User: The target is a helicase from Mycobacteroides, possibly just one domain of it: MNTAMKSVGAESVAWRKAMAALRIFQSARGSAEVPRRFRVQGVDLGAWVYTCRDRYWDGLLSAAHVAELQSVPGWSWGPVRPGTWRHAFDALARYATIHGSTLAPAEESVRQWSAAQRKSHTSGELCAARSALLETLPHWEWDLDQLRWHDGMQAARQYAHKHGTISSAAPGTCVGGFGLGWWLQRCRQDHRAGTLPAPRATELEELPGWSWGRGEDSWERGMAALTRYVAQAGDACPSQHVVIDGVALGVWVCDKRRRYRLGILPPHQAAALQGVAGWQWYPQEASWQRGLAALSEYVDRHGGACPSSGCRVGAYPVGEWVRAQREAYRHGRLAARRAAQLQAVPGWCWHHQDCPAGHCCATSPS

The starting design is a 77-residue minibinder: MIHILVIPLKSEEEAYEKAEEVLKKLGAKNIEEARKLSGAYNIPRVGLVALFIEYKYKDGKYKYKLVIMSEKPLKNL

Here is the predicted structure of the unmutated complex.
Amino acid sequence: MNTAMKSVGAESVAWRKAMAALRIFQSARGSAEVPRRFRVQGVDLGAWVYTCRDRYWDGLLSAAHVAELQSVPGWSWGPVRPGTWRHAFDALARYATIHGSTLAPAEESVRQWSAAQRKSHTSGELCAARSALLETLPHWEWDLDQLRWHDGMQAARQYAHKHGTISSAAPGTCVGGFGLGWWLQRCRQDHRAGTLPAPRATELEELPGWSWGRGEDSWERGMAALTRYVAQAGDACPSQHVVIDGVALGVWVCDKRRRYRLGILPPHQAAALQGVAGWQWYPQEASWQRGLAALSEYVDRHGGACPSSGCRVGAYPVGEWVRAQREAYRHGRLAARRAAQLQAVPGWCWHHQDCPAGHCCATSPS
Amino acid sequence: MIHILVIPLKSEEEAYEKAEEVLKKLGAKNIEEARKLSGAYNIPRVGLVALFIEYKYKDGKYKYKLVIMSEKPLKNL
């Protein structure tokens, strides 16, 4: 209490003295362009003016002090000062100008800064002036979960406005770089799981042509898409981006595997998937076993474990597979169990450079 | 400095109308781009200008606004 009253009194006296000096300077020079090192009547006026500009761009100068300085003929705040709050805000605003969103700034410092503003706002430490300025940005939301929801709904409304219905939005549909089709499927999944809040479900239901779909229809479409994929590709391991007949098949397959491993996949679905040619519950292990088997066959035919990079066993590219395993080992990305399996292969060597023309090195592995 | 002008609006149709008005005042030739819900325009004497038509569902109704962003002052719009 006592310190705060002294600080206000001393600051007020210092402010009036500096303002008087500034008005004398302006009256004498016809300008408010005070040289940086200028002193008058015991006041470091140049330094004081520079500090006022920094405080202005930090948003720390009172409205009354701003108005007083602006009343001085020829007064200018100058350009935005580096290192101030406004300078950081302008970086975020520039990002929003280019990208149309504040959700994921490309520059890490801007992302970190915006997260800090949200944290300060949540704790009540962000002043009203800074909060108000941030709220002027397009798509600004204090809560990131709400921001993600807002972006999804805005994309959905844009699509529905343009096309008259949301029902034509295929899983691969994008609006302005936003993956609308995938987002809508996520909403349907959350609704089936009971984790979609009722107000959010209501917003979706207001979209022209919205349908939650039926679980049985989703299963039947997924199985049909999978059957078609297997017929075309010869395996049941679509990449995560594969879409067939409007079904995001890669995602669908991954979800079924995850549910199986968690013990929540209905038994009739598990039985049906098990009957699909080439179906794998653990595709990473199946891929590993295929590579290991191809290498074993190579070793049986050639007596060494160092196929050239272009070498194939049947259609399997065993040469490139071996190269990939050596690289994974060098970078510490190969599991110890898998490294041990390779070391057990007759003639295995971790250092390909010791095997000119693709032949296995005779030296012990290190 | 990024200059930001926020124009509150009563409806989505008013937002499109206002965006077209702003683009005409700035000298833009391609008005069809005002039908996008966001867009950046390089206007010869002004430079890069971005327009966003934003709407949020809040307190039981939609609130609309046009947000105009520019590296140059937005006087006389």
């Amino acid at each position: 209490m006592n310190t705060a009253m002294k600080s206000v009194g001393a600051e007020s006296v210092a402010w009036r003295k500096a303002m008087a000096a500034l008005r004398i300077f302006q009256s004498a020079r016809g300008s408010a362009e005070v040289p940086r090192r200028f002193r008058v009547q015991g006041v470091d006026l140049g330094a004081w003016v520079y500090t006022c500009r920094d405080r202005y761009w930090d948003g720390l100068l009172s409205a009354a002090h701003v108005a007083e300085l602006q009343s001085v003929p020829g007064w200018s705040w100058g350009p935005v000062r580096p290192g101030t709050w406004r300078h950081a805000f302008d970086a975020l605003a520039r990002y929003a100008t280019i990208h149309g969103s504040t959700l994921a700034p490309a520059e890490e410092s801007v992302r970190q800064w915006s997260a800090a503003q949200r944290k300060s706002h949540t704790s009540g430490e962000l002043c009203a002036a800074r909060s108000a300025l941030l709220e002027t940005l397009p798509h600004w939301e204090w809560d990131l979960d709400q921001l993600r929801w807002h972006d999804g709904m805005q994309a959905a409304r844009q699509y529905a406005h343009k096309h008259g219905t949301i029902s034509s939005a295929a899983p691969g549909t994008c609006v302005g770089g936003f993956g609308l089709g995938w987002w809508l499927q996520r909403c349907r999944q959350d609704h089936r799981a009971g984790t979609l809040p009722a107000p959010r479900a209501t917003e979706l239901e207001e979209l022209p042509g919205w349908s939650w779909g039926r679980g049985e229809d989703s299963w039947e479409r997924g199985m049909a898409a999978l059957t078609r994929y297997v017929a075309q590709a010869g395996d049941a391991c679509p990449s995560q981006h594969v879409v067939i007949d409007g079904v995001a098949l890669g995602v669908w397959v991954c979800d079924k595997r995850r549910r199986y491993r968690l013990g929540i996949l209905p038994p009739h679905q598990a039985a049906a998937l098990q009957g699909v040619a080439g179906w794998q519950w653990y595709p990473q292990e199946a891929s590993w076993q295929r590579g290991l088997a191809a290498l074993s066959e190579y070793v049986d035919r050639h007596g060494g474990a160092c196929p050239s990079s272009g070498c194939r066993v049947g259609a399997y590219p065993v040469g490139e597979w071996v190269r990939a395993q050596r690289e994974a080992y060098r970078h510490g990305r190969l599991a110890a169990r898998r490294a041990a399996q390779l070391q057990a292969v007759p003639g295995w060597c971790w250092h390909h450079q010791d095997c000119p023309a693709g032949h296995c090195c005779a030296t012990s592995p290190s | 400095m990024i200059h930001i002008l926020v124009i509150p609006l009563k409806s989505e149709e008013e937002a499109y109308e206002k965006a077209e008005e702003v683009l005409k005042k700035l000298g833009a030739k391609n008005i069809e781009e005002a039908r996008k819900l966001s867009g950046a325009y390089n206007i010869p004497r002004v430079g890069l200008v971005a327009l966003f038509i934003e709407y949020k569902y809040k307190d039981g109704k939609y609130k609309y606004k046009l947000v105009i962003m520019s590296e140059k002052p937005l006087k006389n719009l």

How does it sit on the target?

Model: Mainly through its three strands and nearby loops. Binder Ile4, Val6 and Met69 rest against target Phe89, Thr136 and Pro138, respectively. Binder Glu54 and Lys65 hydrogen-bond to the target backbone, while binder Glu71 forms a salt bridge with target Arg94. All structures and outcomes here are computed, so experiments could show something different.

User: What does I2W+K56N+V67M do in the first trial?

Model: It gives a large predicted loss. Binder Ile2 originally lies against target Asp90 and Ala93, with a backbone hydrogen bond to Arg86, whereas binder Lys56 and Val67 only graze the target. The variant has no reliable placement. Tryptophan may be too bulky there, but the three mutations cannot be separated.

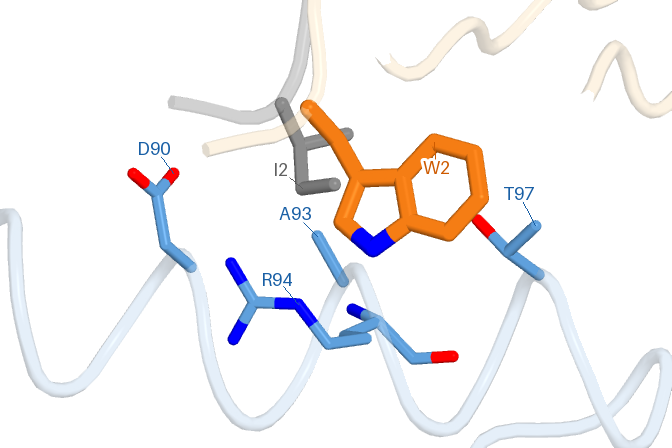
I2W overlaid on the earlier pose near target Asp90, Ala93, Arg94 and Thr97, with the old side chain gray, the new one orange and target residues blue. Here and below, any dashes link polar atoms that lie close in one sampled model; the text follows the consensus of the predictions, so the two can differ.

User: And I43A on the starting design?

Model: The predicted gain is large, making this the current lead. Binder Ile43, in a loop, has no consistent target contact, and alanine just brushes target Thr97 and Gly100. Elsewhere, binder Arg45 gains a hydrogen bond to the backbone of target Thr97, binder Met69 meets that same threonine, and binder Tyr41 reaches target Val175. The smaller side chain may let the loop settle closer.

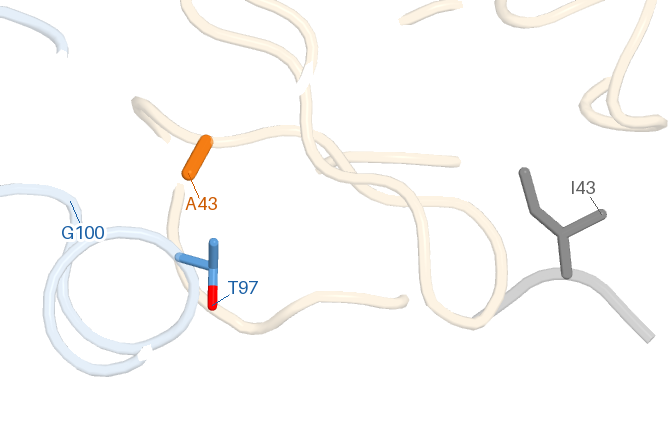
I43A beside target Thr97 and Gly100, with the old binder overlaid on the new pose.

User: What about adding Y16Q+R45V+M69F?

Model: That is predicted to weaken binding greatly. In the current lead, binder Tyr16 touches target His161, binder Arg45 bonds to the target backbone, and binder Met69 fits among target Ala93, Thr97 and Pro138. The variant cannot be placed with confidence. A rigid ring may fit worse than flexible methionine, though any of the three mutations could be responsible.

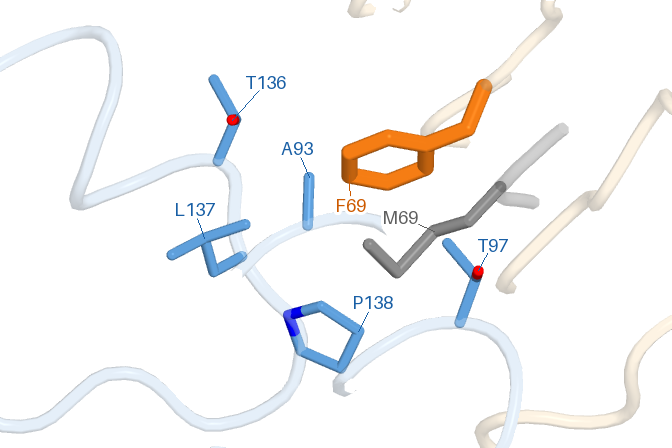
M69F among target Ala93, Thr97, Thr136, Leu137 and Pro138.

User: How does Y41E+Y64L+E71L fare?

Model: It is much less likely to bind, by the model. Binder Tyr41 lies against target Gln158, Lys162 and Val175 and bonds to the Gln158 backbone, while binder Tyr64 skims target Arg157. The mutations remove both rings and the charge that pairs binder Glu71 with target Arg94. No dependable pose remains to show which matters most.

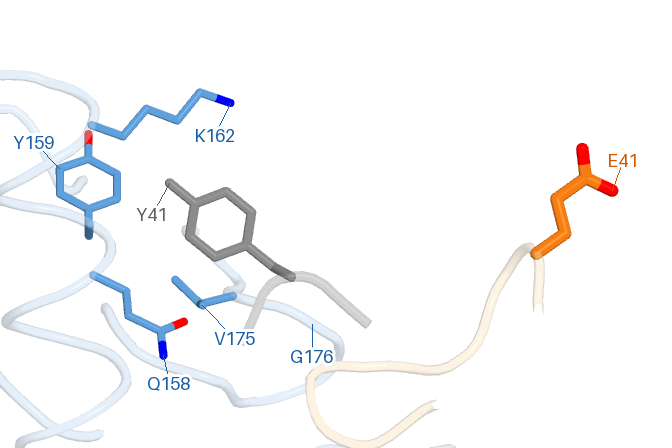
Y41E superimposed on the earlier pose near target Gln158, Lys162 and Val175.

User: What happens with I4V+E12S+E32Q?

Model: The modelled interaction gets far weaker. Binder Ile4 normally meets target Phe89, binder Glu12 pairs with target Arg157, and binder Glu32 lightly touches target Lys162. Shortening a hydrophobic side chain and removing a salt bridge could both cost something, but the new arrangement is too uncertain to tell.

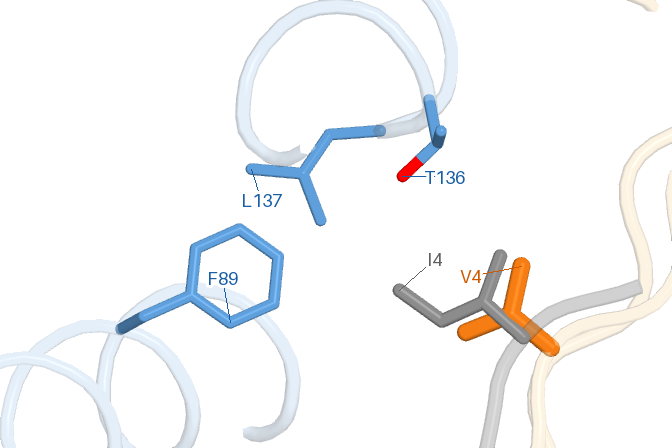
I4V placed on the earlier pose beside target Phe89, Thr136 and Leu137.

User: And K36R+F52N+E54S?

Model: The predicted effect is positive, and all three join I43A in the current lead. On the second strand, binder Phe52 covers target Ala96, Thr97, Gly100 and Pro138; asparagine keeps the Pro138 contact and hydrogen-bonds to the Gly100 backbone. Binder Ser54 retains glutamate's bond to the backbone of target His139. Binder position 36 has no lasting contact either way.

The binder also shifts, bringing its Tyr57 onto target Pro199 and its Lys65 back to the backbone of target Glu135, while its Glu12 salt bridge and some aromatic packing disappear. Compact polar groups may suit the exposed backbone of these target loops, although no mutation is tested alone.

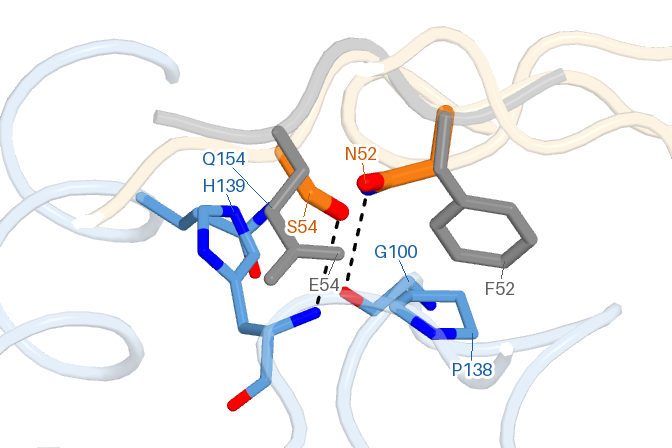
F52N+E54S near target Gly100, Pro138 and His139, with the old binder overlaid on the new pose.

User: What does E32Y+A40V+Y41S give?

Model: A large predicted loss. In the current lead, binder Glu32 hydrogen-bonds to target His161, binder Tyr41 leans on target Gln158 and His161, and binder Ala40 grazes target Ile98. The variant finds no convincing pose. Changing both partners of that histidine is a plausible cause, but valine could contribute too.

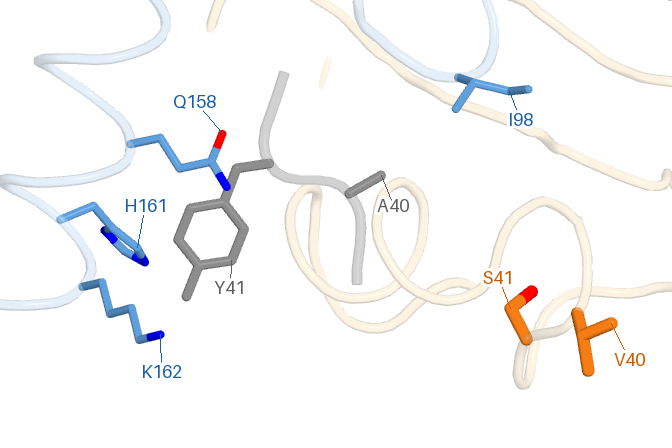
A40V+Y41S overlaid on the earlier pose near target Ile98, Gln158, His161 and Lys162.

User: How about I4N alone?

Model: Its predicted effect is strongly negative. Binder Ile4, on the first strand, packs against target Phe89. Asparagine instead hydrogen-bonds to target Thr136, and binder Met69 loses touch with target Ala96. The new bond apparently cannot replace hydrophobic contact with the ring. Valine's presence in an earlier losing combination is also consistent with a need for isoleucine's reach.

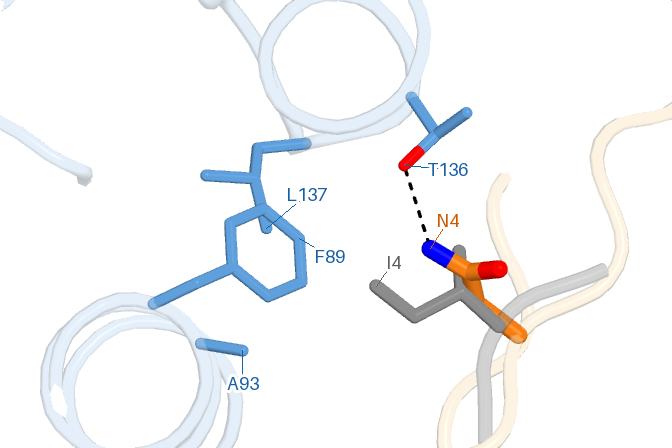
I4N with target Phe89, Ala93, Thr136 and Leu137.

User: What comes of E21R+Y55R+K65N?

Model: This combination is predicted to weaken binding sharply. Binder Tyr55 sits among target His139, His150, Arg157 and Glu203, hydrogen-bonding to the last. Arginine finds a salt bridge with target Glu206 but brings positive charge close to target Arg157. Binder Asn65 loses lysine's bonds to the backbone of target Glu135 and Leu137, and binder position 21 makes no regular contact before or after.

Binder Lys56 gains a bond to the target backbone as binder Ser54 loses one. Repulsion and lost anchoring probably outweigh the additions.

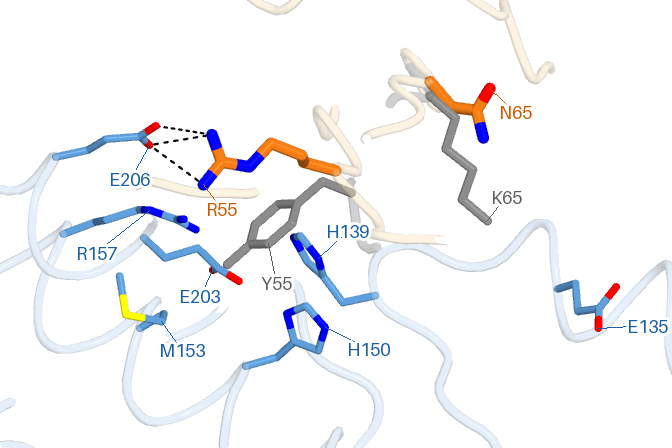
Y55R+K65N with target Glu135, His139, Arg157, Glu203 and Glu206.

User: And E32L by itself?

Model: The modelled interaction becomes much weaker. Binder Glu32, on the second helix, bonds to target His161, which leucine's side chain cannot do; it merely brushes target Ile98. The binder moves, and its Arg45 loses the bond to target Thr97. This suggests that glutamate helps hold the binder's orientation.

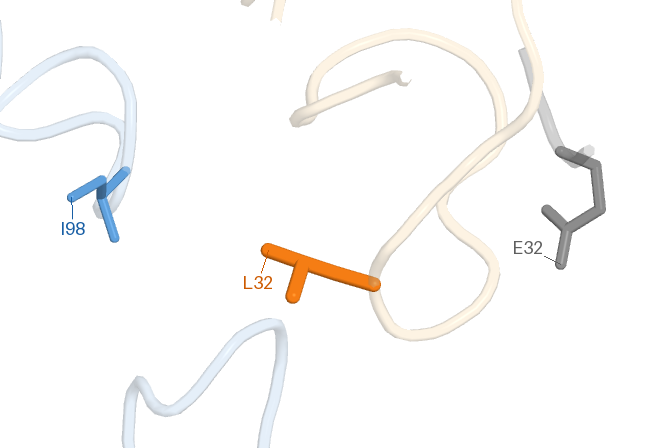
E32L near target Ile98, with the old binder superimposed on the new pose.

User: What is the effect of K65F?

Model: By the model, the design is far less likely to bind. Binder Lys65, on the third strand, donates hydrogen bonds to the backbone of target Glu135 and Leu137. Phenylalanine has no side-chain donor and finds no stable contact. The pose changes, restoring earlier contacts for binder Glu12, Tyr16 and Tyr41 but breaking those of Val6, Arg45 and Ser54. Since asparagine also loses contact here, lysine's length and charged tip probably both matter.

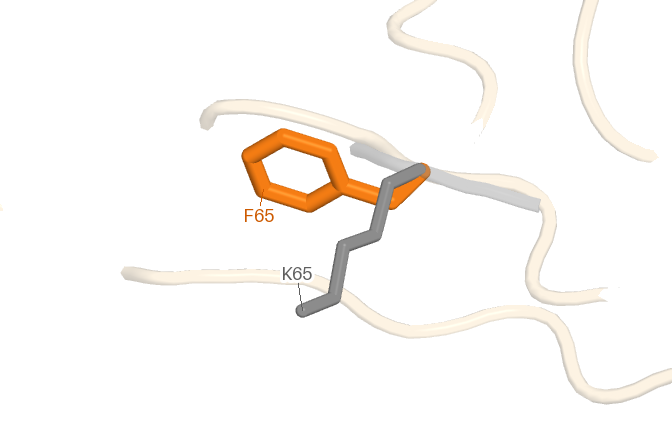
K65F with the old binder overlaid on the new pose and no target residue near enough to draw.

User: What about M1Y+V6Q+N42L?

Model: The predicted loss is large. Binder Met1 nestles against target Trp57, Val80 and Arg86, and binder Val6 against target Thr136. Binder Asn42 touches target Gln154 and hydrogen-bonds to Gln158. The mutations alter size or polarity at three separate patches, and without a trustworthy pose the cause stays unresolved.

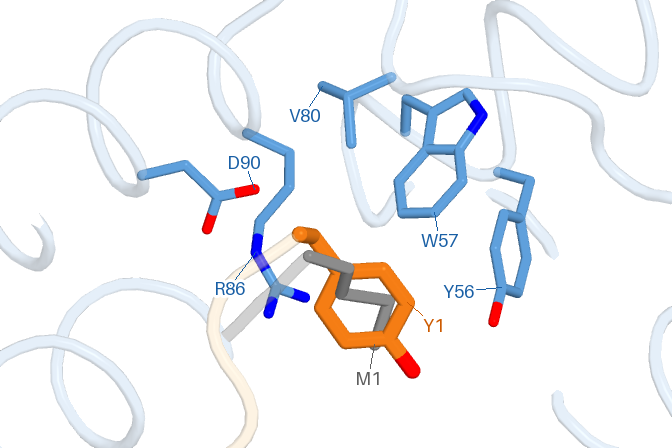
M1Y among target Tyr56, Trp57, Val80, Arg86 and Asp90.

User: And Y41R?

Model: It is predicted to weaken binding. Binder Tyr41 lies against target Gln158 and His161, whereas arginine meets target Gly176. The binder shifts, regaining contacts through its Glu12 and Tyr16 but losing its Arg45 hydrogen bond. A flat ring seems to suit this patch, which also fits the losing combinations containing glutamate or serine here.

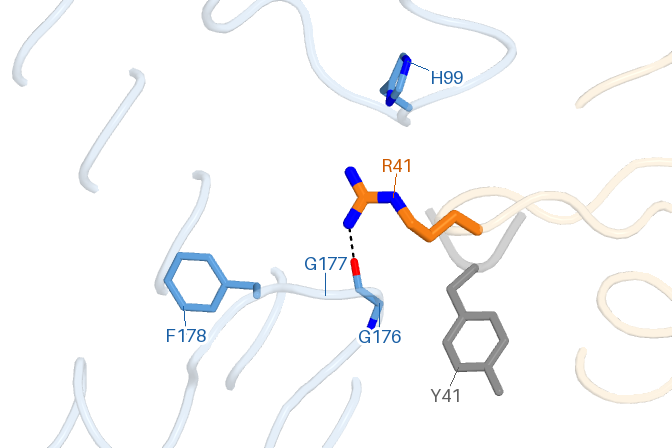
Y41R near target His99, Gly176, Gly177 and Phe178, with the old binder overlaid on the new pose.

User: Which design is best overall?

Model: The one carrying K36R+I43A+F52N+E54S, with a large predicted gain over the start and a confidently modelled interface: MIHILVIPLKSEEEAYEKAEEVLKKLGAKNIEEARRLSGAYNAPRVGLVALNISYKYKDGKYKYKLVIMSEKPLKNL

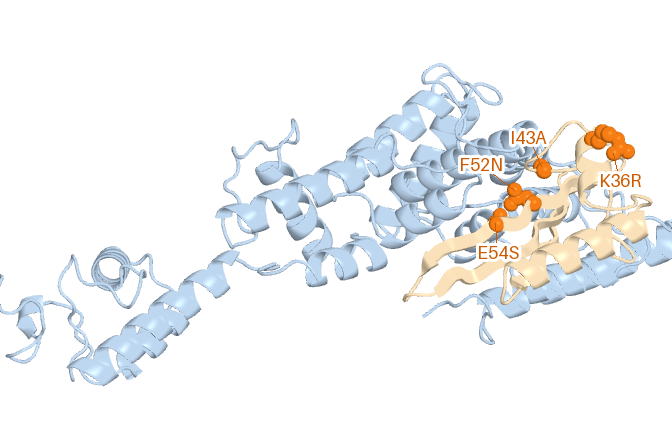
The final complex, with the target pale blue, the binder pale orange and the side chains of K36R+I43A+F52N+E54S as orange spheres.

User: What does this target want from a binder?

Model: The predictions favor hydrophobic packing combined with hydrogen bonds, many to the target backbone. Single mutations give the clearest evidence: on the binder, hydrophobic Ile4 for target Phe89, acceptor Glu32 and aromatic Tyr41 for target His161, long donor Lys65 for the backbone of target Glu135 and Leu137, and small Ala43 near target Thr97.

Support for compact, polar Asn52 and Ser54 on the binder comes only from combined mutations, as does support for keeping its Met1, Ile2, Val6, Tyr55 and Met69 for packing and its Asn42, Arg45 and Glu71 for polar contacts. The predictions argue against bulk at binder position 43, polarity at 4, nonpolar replacements at 32 or 65, losing the ring at 41 and, more tentatively, positive charge beside target Arg157.